Q: The target is a RusA family crossover junction endodeoxyribonuclease from Bacteroidales.

Target sequence: MINFILNKRPLSYNSADPAKKKRYKAELVSSCQRKYKRKLKPYTSEHLYGLVYYFFRENLSLDADNLSKPVWDSLNGVLYGDDSQIITRSIIAIDLNQYDVNLIDFSGLDGETIVDIVNSVFTEKHTLYIECGLVNNNMWIFNLEENANRL

Starting binder sequence: RRLPIRFSMPAANILRVEVRAPNGEVVTVDLDLTSREIDDDDADPDYRFEDDDDGFRLQFTFNIDGQRITIYREERRLSQ

Predicted starting complex, target first:
Amino acid sequence: MINFILNKRPLSYNSADPAKKKRYKAELVSSCQRKYKRKLKPYTSEHLYGLVYYFFRENLSLDADNLSKPVWDSLNGVLYGDDSQIITRSIIAIDLNQYDVNLIDFSGLDGETIVDIVNSVFTEKHTLYIECGLVNNNMWIFNLEENANRL
Amino acid sequence: RRLPIRFSMPAANILRVEVRAPNGEVVTVDLDLTSREIDDDDADPDYRFEDDDDGFRLQFTFNIDGQRITIYREERRLSQ
Repeated sequence: MINFILNKRPLSYNSADPAKKKRYKAELVSSCQRKYKRKLKPYTSEHLYGLVYYFFRENLSLDADNLSKPVWDSLNGVLYGDDSQIITRSIIAIDLNQYDVNLIDFSGLDGETIVDIVNSVFTEKHTLYIECGLVNNNMWIFNLEENANRL
Repeated sequence: RRLPIRFSMPAANILRVEVRAPNGEVVTVDLDLTSREIDDDDADPDYRFEDDDDGFRLQFTFNIDGQRITIYREERRLSQ
């Protein structure tokens, strides 16, 4: 599993500015590489999940689906060879003015990541927690033609 | 490693979402995927559902004790 934090205003997919897209990619890649440095081991061919928790204190009125694509497009060629490997993508958007962050289950995260999230959500207007990993038996894969509970 | 949200399908067109509420209890929400827009006062969740050749996109918002949570889920349709 690869996870990291970005303390920045998220880019919407509807942004047409190539310079903003390039800068956003550089910030995402830099944040990931700062955590893992030379220890970053990209996924090669595995089926992956992508998870984003978006914590905010300033509501941008952005659709959550428009926040997903810029994240995973930016990490293409960095975390994985092709973003088609990400078979499920999720965003959970949380308004910190109305949500008790202490009720969020951070169990299973390393202590440094927990400290970084907690510090970020008390100080920043926007925090993205980004997680990418192997799809496993605990993952729900949605299928309209069958019961999705096939774990 | 616990995911705070679980998805399941108890029926062919019903998406069940289990969410850990801010007060620590798990809340269950059932969404009817036959594309009913929810603008009735008795229905709390707003949702958007898209199904195309590439897969599924689902966005929904629900209220628990006056707190809104927005969830987006996208799943690719695997060939074969």

A: Every structure and change in binding here comes from computation, not measurement.

Q: What does the first step, p.Met9Ala + p.Glu75Gln in the binder, do?

A: Predicted binding is essentially unchanged. Loop residue 9 keeps its contact with target Phe142 but loses target Ala148. Strand residue 75 trades target Thr88 and Phe142, including a hydrogen bond, for target Trp140. The starting design remains the parent sequence.

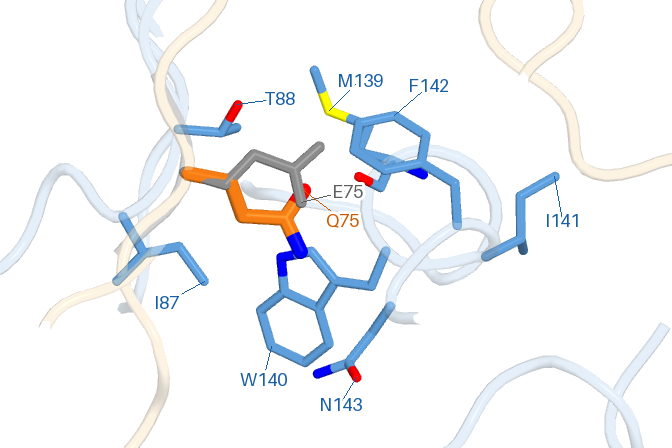
Binder p.Glu75Gln near target Thr88, Trp140 and Phe142, with the old side chain gray, the new one orange and target residues blue. Dashes in these pictures mark polar contacts in a single prediction; the text goes by what most predictions agree on, which may be fewer bonds.

Q: What about p.Arg48Tyr + p.Phe49Tyr + p.Gln59Ala + p.Arg76Val?

A: The predicted effect is strongly negative, and the variant cannot be placed reliably. In the parent, binder Arg48 forms salt bridges with target Asp63 and Asp65, binder Phe49 touches target Leu144, and binder Arg76 hydrogen-bonds to the backbone of target Ser84. Removing both arginines may be costly, but the four mutations cannot be separated.

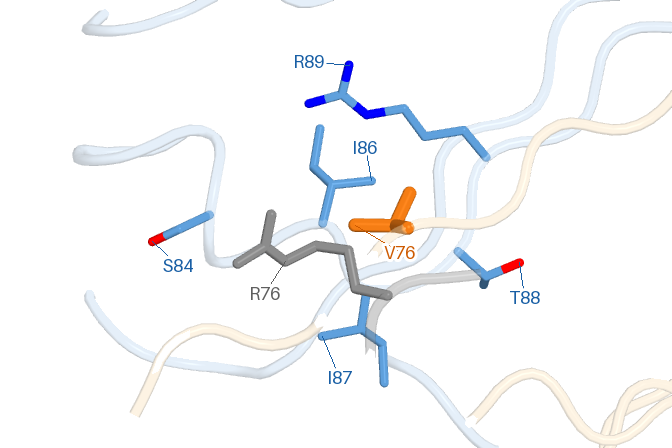
Binder p.Arg76Val with target Ser84, Ile87 and Thr88.

Q: And p.Asn23Asp + p.Gln67Leu + p.Ile69Arg?

A: This is predicted to bind worse, again with an uncertain pose. Binder Gln67 and Ile69, on the strand that pairs with the target, both rested against target Tyr99, while loop residue 23 only grazed target Leu103. Replacing a nonpolar contact with a charged arginine could be the problem.

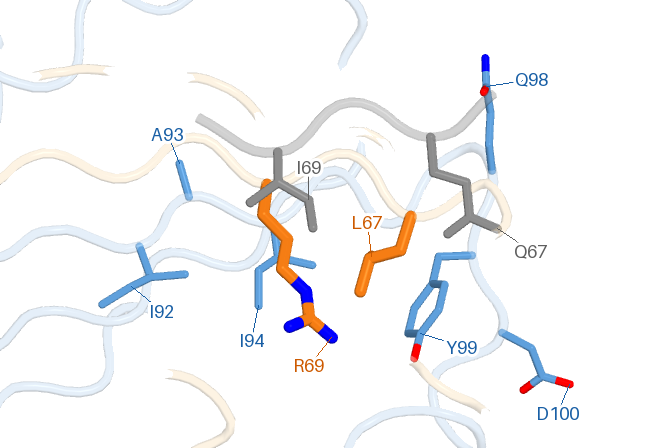
Binder p.Gln67Leu + p.Ile69Arg with target Ile94, Gln98 and Tyr99.

Q: How does p.Arg73Leu + p.Glu75Gln fare?

A: Predicted binding is improved, and this becomes the parent sequence. In a shifted pose, binder residue 73 gives up a hydrogen bond to target Thr88 and lies against target Trp140. Binder Gln75 keeps the hydrogen bond to the backbone of target Phe142 and touches target Thr88 and Ile141. Uncharged side chains plausibly suit this largely nonpolar patch. Gln75 brought no gain alongside Ala9, which hints at Leu73 without isolating it.

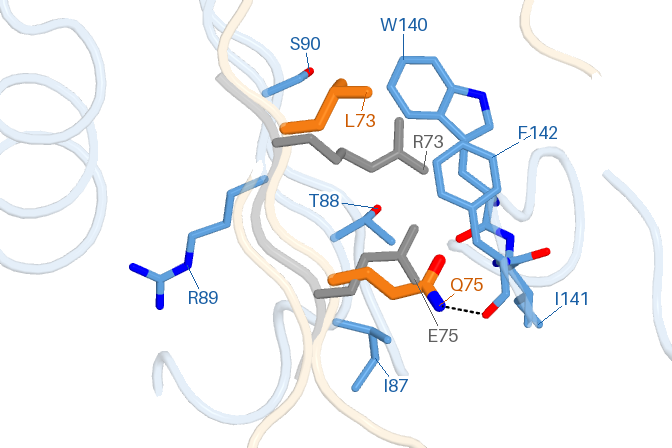
Binder p.Arg73Leu + p.Glu75Gln with target Thr88, Trp140, Ile141 and Phe142.

Q: What happens with p.Leu33Met + p.Arg48Pro?

A: It is expected to be a much weaker binder, and no dependable pose emerges. Binder Leu33, in a loop, only brushed target Leu144, so suspicion falls on residue 48. Proline cannot form the salt bridges to target Asp63 and Asp65, and it lacks the backbone NH that helps hold a strand in a sheet.

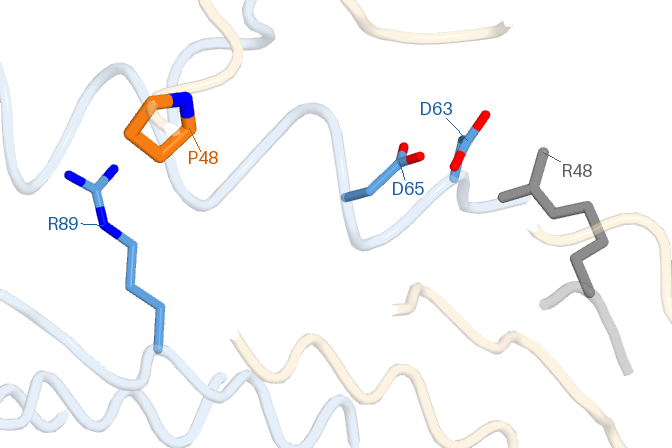
Binder p.Arg48Pro, laid onto the parent's pose, with target Asp63, Asp65 and Arg89.

Q: What is the effect of p.Pro4Ala + p.Glu74Arg + p.Gln75Glu?

A: The predicted effect is negative, and the binder sits differently. Binder Arg74 gains a salt bridge to target Asp65, but its backbone no longer pairs with target Arg89. Binder Glu75 hydrogen-bonds to target Thr88, Arg89 and Ser90, leaving target Ile141 and Phe142. Residue 4 makes little contact either way. The new polar contacts apparently do not repay the lost arrangement.

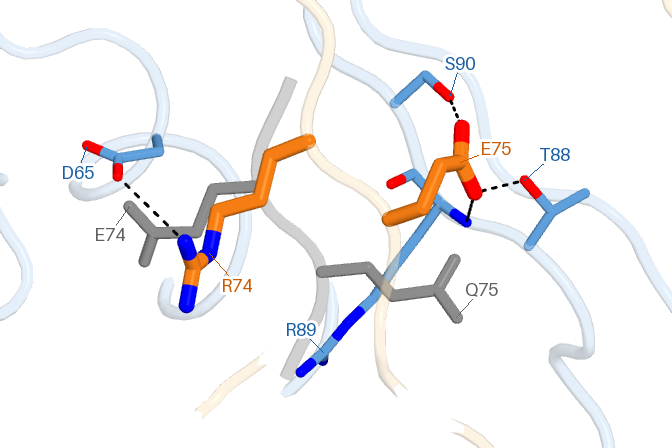
Binder p.Glu74Arg + p.Gln75Glu with target Asp65, Thr88, Arg89 and Ser90, the old binder laid onto the new pose.

Q: How about p.Arg36Met + p.Gln59Glu + p.Tyr72Val?

A: Predicted binding is sharply reduced, with no trustworthy pose. Binder Gln59 hydrogen-bonded to the backbone of target Ala64 and Asp65, and binder Tyr72 covered the same helical residues. Glutamate brings negative charge near target Asp63 and Asp65, which may repel it, and valine offers less surface. Binder Arg36 had no lasting contact.

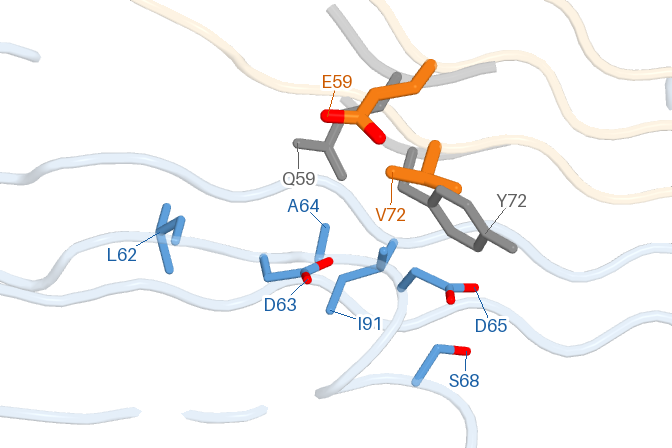
Binder p.Gln59Glu + p.Tyr72Val with target Asp63, Ala64, Asp65 and Ile91.

Q: What comes of p.Arg2Lys + p.Val17Ile + p.Gln67Ala?

A: This is predicted to bind better, and all three carry into the new parent sequence. Binder residue 2 loses its contacts, including a salt bridge to target Glu131, which binder Arg1 takes over as the pose shifts. Binder Ala67 loses a hydrogen bond to the backbone of target Asp100 but fits against target Gln98 and Tyr99. Residue 17 stays off the interface. These exchanges do not clearly explain the gain.

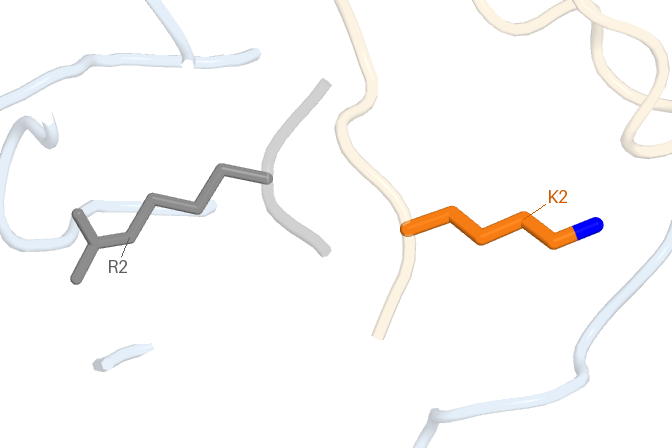
Binder p.Arg2Lys, the old binder laid onto the new pose, with no target residue close enough to draw.

Q: And p.Arg1Asp + p.Ala12Pro?

A: Predicted binding is reduced. Binder Asp1 cannot keep the salt bridge to target Glu131, and loop residue 12 has no lasting contact before or after. The pose shifts, moving binder Leu3 from target Met139 to target Tyr53, Phe106 and Tyr129. The lost charge pair may matter in this arrangement.

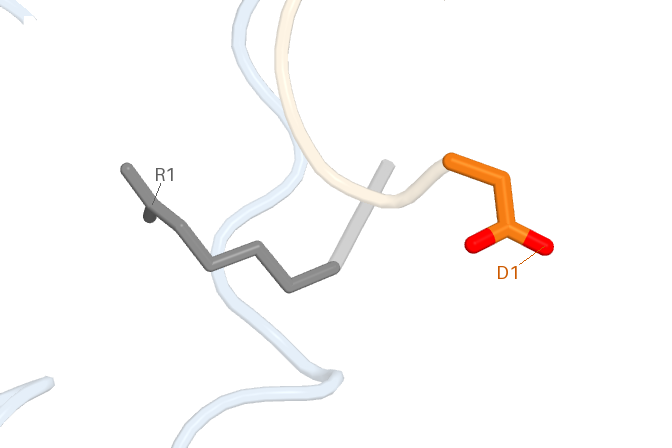
Binder p.Arg1Asp, the old binder laid onto the new pose, with no target residue near enough to show.

Q: What does p.Arg6Gln + p.Phe7Trp + p.Tyr72Val + p.Leu73Asn give?

A: The predicted effect is about neutral, so the parent stays. Binder residue 6 trades a hydrogen bond to target Asn138 for contact with target Trp140, which binder Trp7 also reaches. Binder Val72 touches target Ala64 and Ile91 and keeps its backbone pairing, while binder Asn73 hydrogen-bonds to target Thr88, Arg89 and Ser90. Valine is therefore tolerable at 72 in this company, which makes Glu59 the likelier culprit earlier.

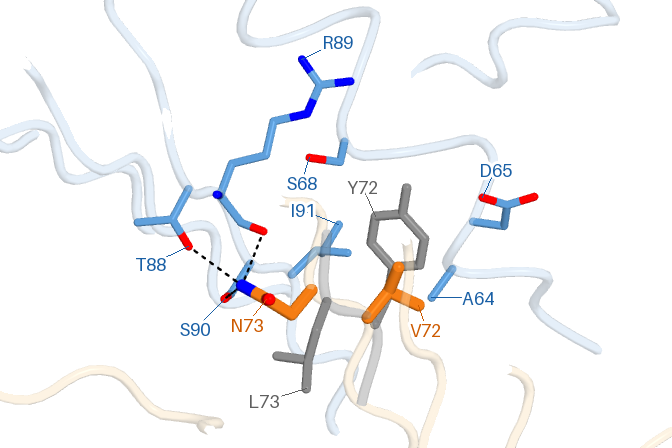
Binder p.Tyr72Val + p.Leu73Asn with target Ala64, Thr88, Arg89, Ser90 and Ile91.

Q: What about p.Ser8Ala + p.Gln59Met + p.Gln75His + p.Ser79His?

A: It is predicted to bind far worse. In a shifted pose, binder His75 hydrogen-bonds to target Thr88 but loses target Ile141 and Phe142. Binder Met59 settles against target Ala64 and Asp65, and residues 8 and 79 make little or no contact. The rigid ring at 75 may bridge the two target segments less well than glutamine, though it is not tested alone.

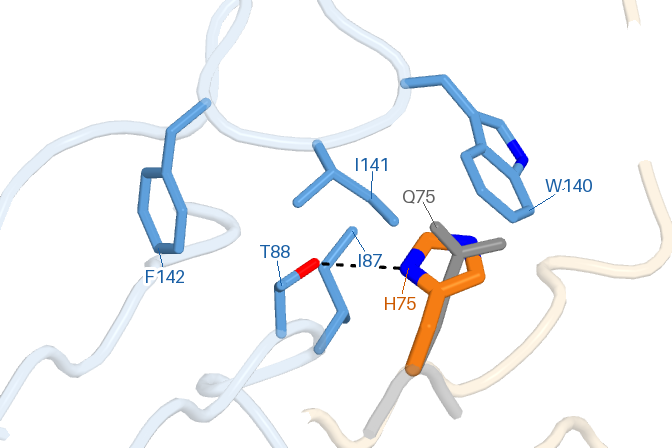
Binder p.Gln75His with target Thr88, Ile141 and Phe142.

Q: How does p.Phe7Tyr + p.Arg48Ile + p.Gln59Arg + p.Tyr72Trp do?

A: The predicted effect is heavily negative, and the pose shifts. Binder Ile48 loses the salt bridge to target Asp63. Binder Trp72 stays paired with target Ile91 but leaves target Ala64 and Asp65. Binder Arg59 hydrogen-bonds to the backbone of target Leu62, and residue 7 moves from target Phe142 to Trp140. A looser hold around the acidic start of the target helix is a plausible cause.

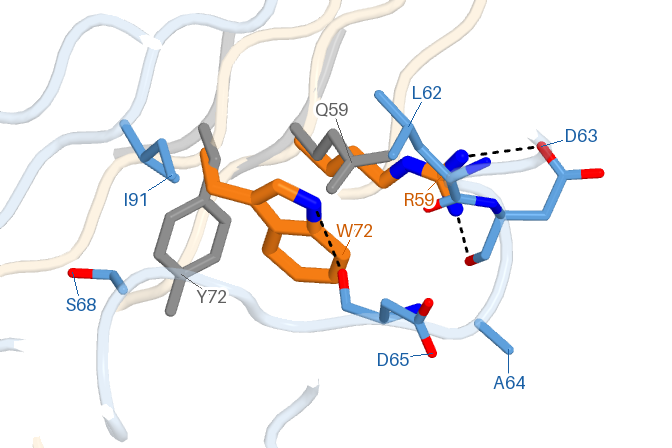
Binder p.Gln59Arg + p.Tyr72Trp with target Leu62, Ala64, Asp65 and Ile91.

Q: What happens with p.Arg1Asp + p.Pro4Ser + p.Met9Lys + p.Ala12Pro?

A: It is expected to be a stronger binder and becomes the parent sequence. The salt bridge from binder residue 1 to target Glu131 goes, but the binder's N-terminus finds a new seat. Its Ser4 leaves target Leu51 for Asp105, and its Lys2 lies along target Leu103, Ile104 and Asp105. Binder Lys9 only skims target Asn143, and Pro12 stays clear.

Asp1 and Pro12 by themselves were unfavorable in the same parent, so adding Ser4, Lys9 or both makes the difference. Removing the proline at 4 may free the backbone to follow this target loop.

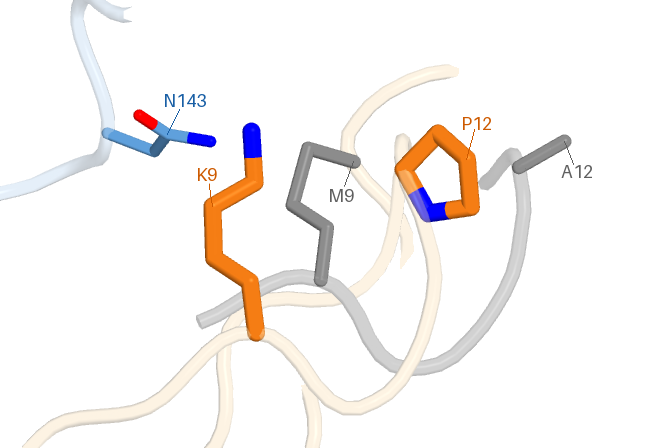
Binder p.Met9Lys + p.Ala12Pro with target Asn143, the old binder laid onto the new pose.

Q: And p.Phe7Ile + p.Arg68Met + p.Tyr72His + p.Glu74Ile?

A: Predicted binding is greatly reduced. Binder residues 68, 72 and 74 keep their backbone pairing, so the loss seems to lie in side chains. Binder Ile7 hardly reaches target Trp140, where phenylalanine rested. Binder His72 loses side-chain contact with target Ser68 and Ile91, and binder Ile74 no longer lies against target Arg89, whose charge glutamate complemented.

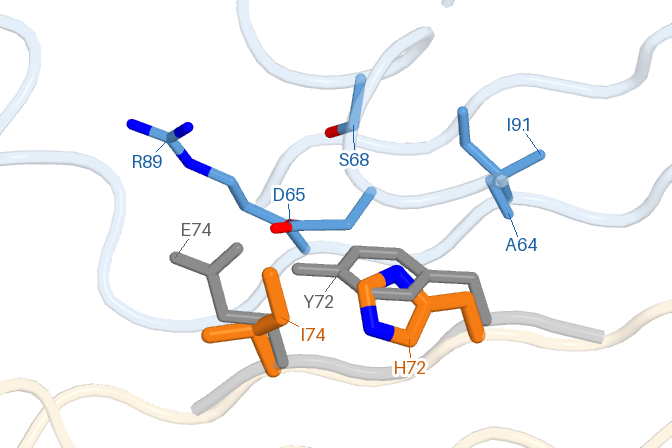
Binder p.Tyr72His + p.Glu74Ile with target Ala64, Asp65, Ser68, Arg89 and Ile91.

Q: What is the result of p.Leu33Phe + p.Thr34Ala + p.Arg36Lys?

A: Predicted binding is about the same, and the parent is kept. None of these binder positions holds a stable contact with the target before or after, which probably explains the tolerance.

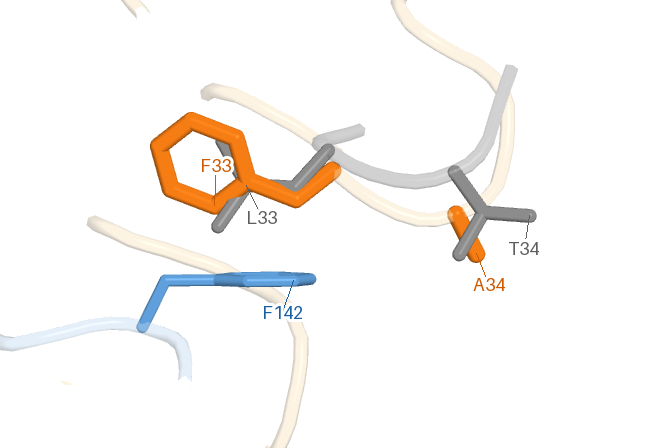
Binder p.Leu33Phe + p.Thr34Ala with target Phe142.

Q: How about p.Pro22Leu + p.Arg48Lys + p.Ala67Val + p.Leu73Phe?

A: This is expected to be a far weaker binder, although the new side chains all make contacts. Binder Leu22 meets target Tyr99 and Leu103, binder Val67 stays on target Tyr99, and binder Phe73 reaches target Thr88 and Phe142. Binder Lys48 forms salt bridges to target Asp63 and Asp65. However, binder Asp65 loses its hydrogen bond to target Tyr99, and binder Ile69 loses target Ile94. Added bulk near that tyrosine may disturb the fit, but the cause is unresolved.

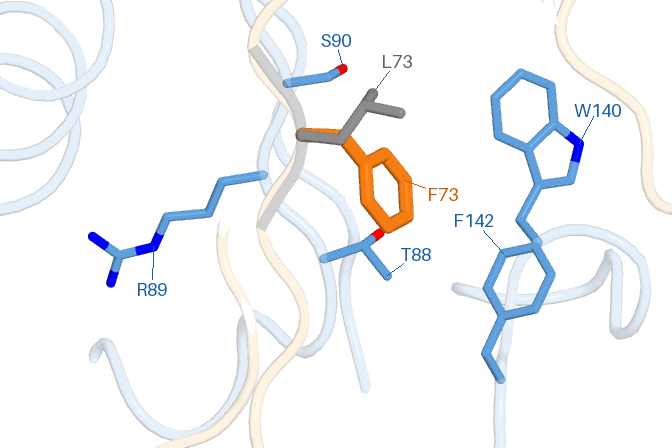
Binder p.Leu73Phe with target Thr88, Trp140 and Phe142.

Q: Which design is best overall?

A: The parent sequence from the thirteenth step is predicted to bind far better than the start, with a confidently modelled interface. It carries p.Arg1Asp + p.Arg2Lys + p.Pro4Ser + p.Met9Lys + p.Ala12Pro + p.Val17Ile + p.Gln67Ala + p.Arg73Leu + p.Glu75Gln.

Final sequence: DKLSIRFSKPAPNILRIEVRAPNGEVVTVDLDLTSREIDDDDADPDYRFEDDDDGFRLQFTFNIDGARITIYLEQRRLSQ

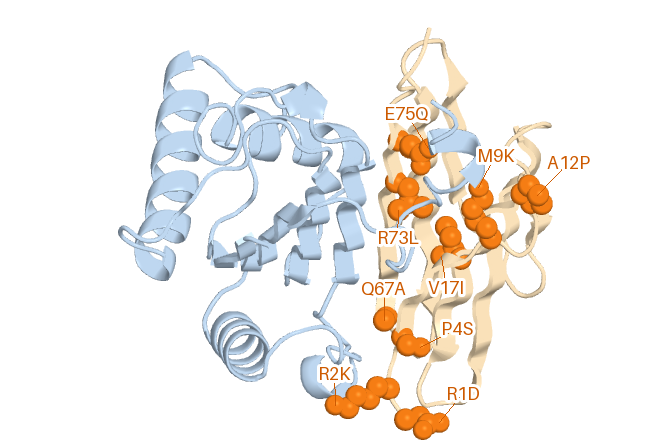
The whole final complex, with the target pale blue, the binder pale orange and side chains that differ from the start as orange spheres.

Q: What does this target want from a binder?

A: The predictions favor a paired strand, with the backbones of binder residues 68, 70, 72, 74 and 76 bonded to target Asp95, Ala93, Ile91, Arg89 and Ile87. Along it they favor a small Ala67 by target Tyr99, nonpolar Ile69 on target Ile94, Tyr72 against the target helix, Glu74 by target Arg89, neutral Gln75 between target Thr88 and Phe142, and Arg76 reaching target Ser84. At binder position 73, leucine is favored and asparagine appears tolerable.

Around that strand, they favor binder Arg48 and Gln59 near target Asp63 to Asp65, an aromatic binder residue 7 on target Trp140, and an N-terminus able to follow target Leu103 to Asp105.

They disfavor extra bulk near target Tyr99, breaking the strand pairing, and replacing binder residue 48 or 59. Even lysine at 48 appears only in a much poorer variant, so keeping the charge is no guarantee. Because mutations always come in groups, these preferences for single positions remain inferences.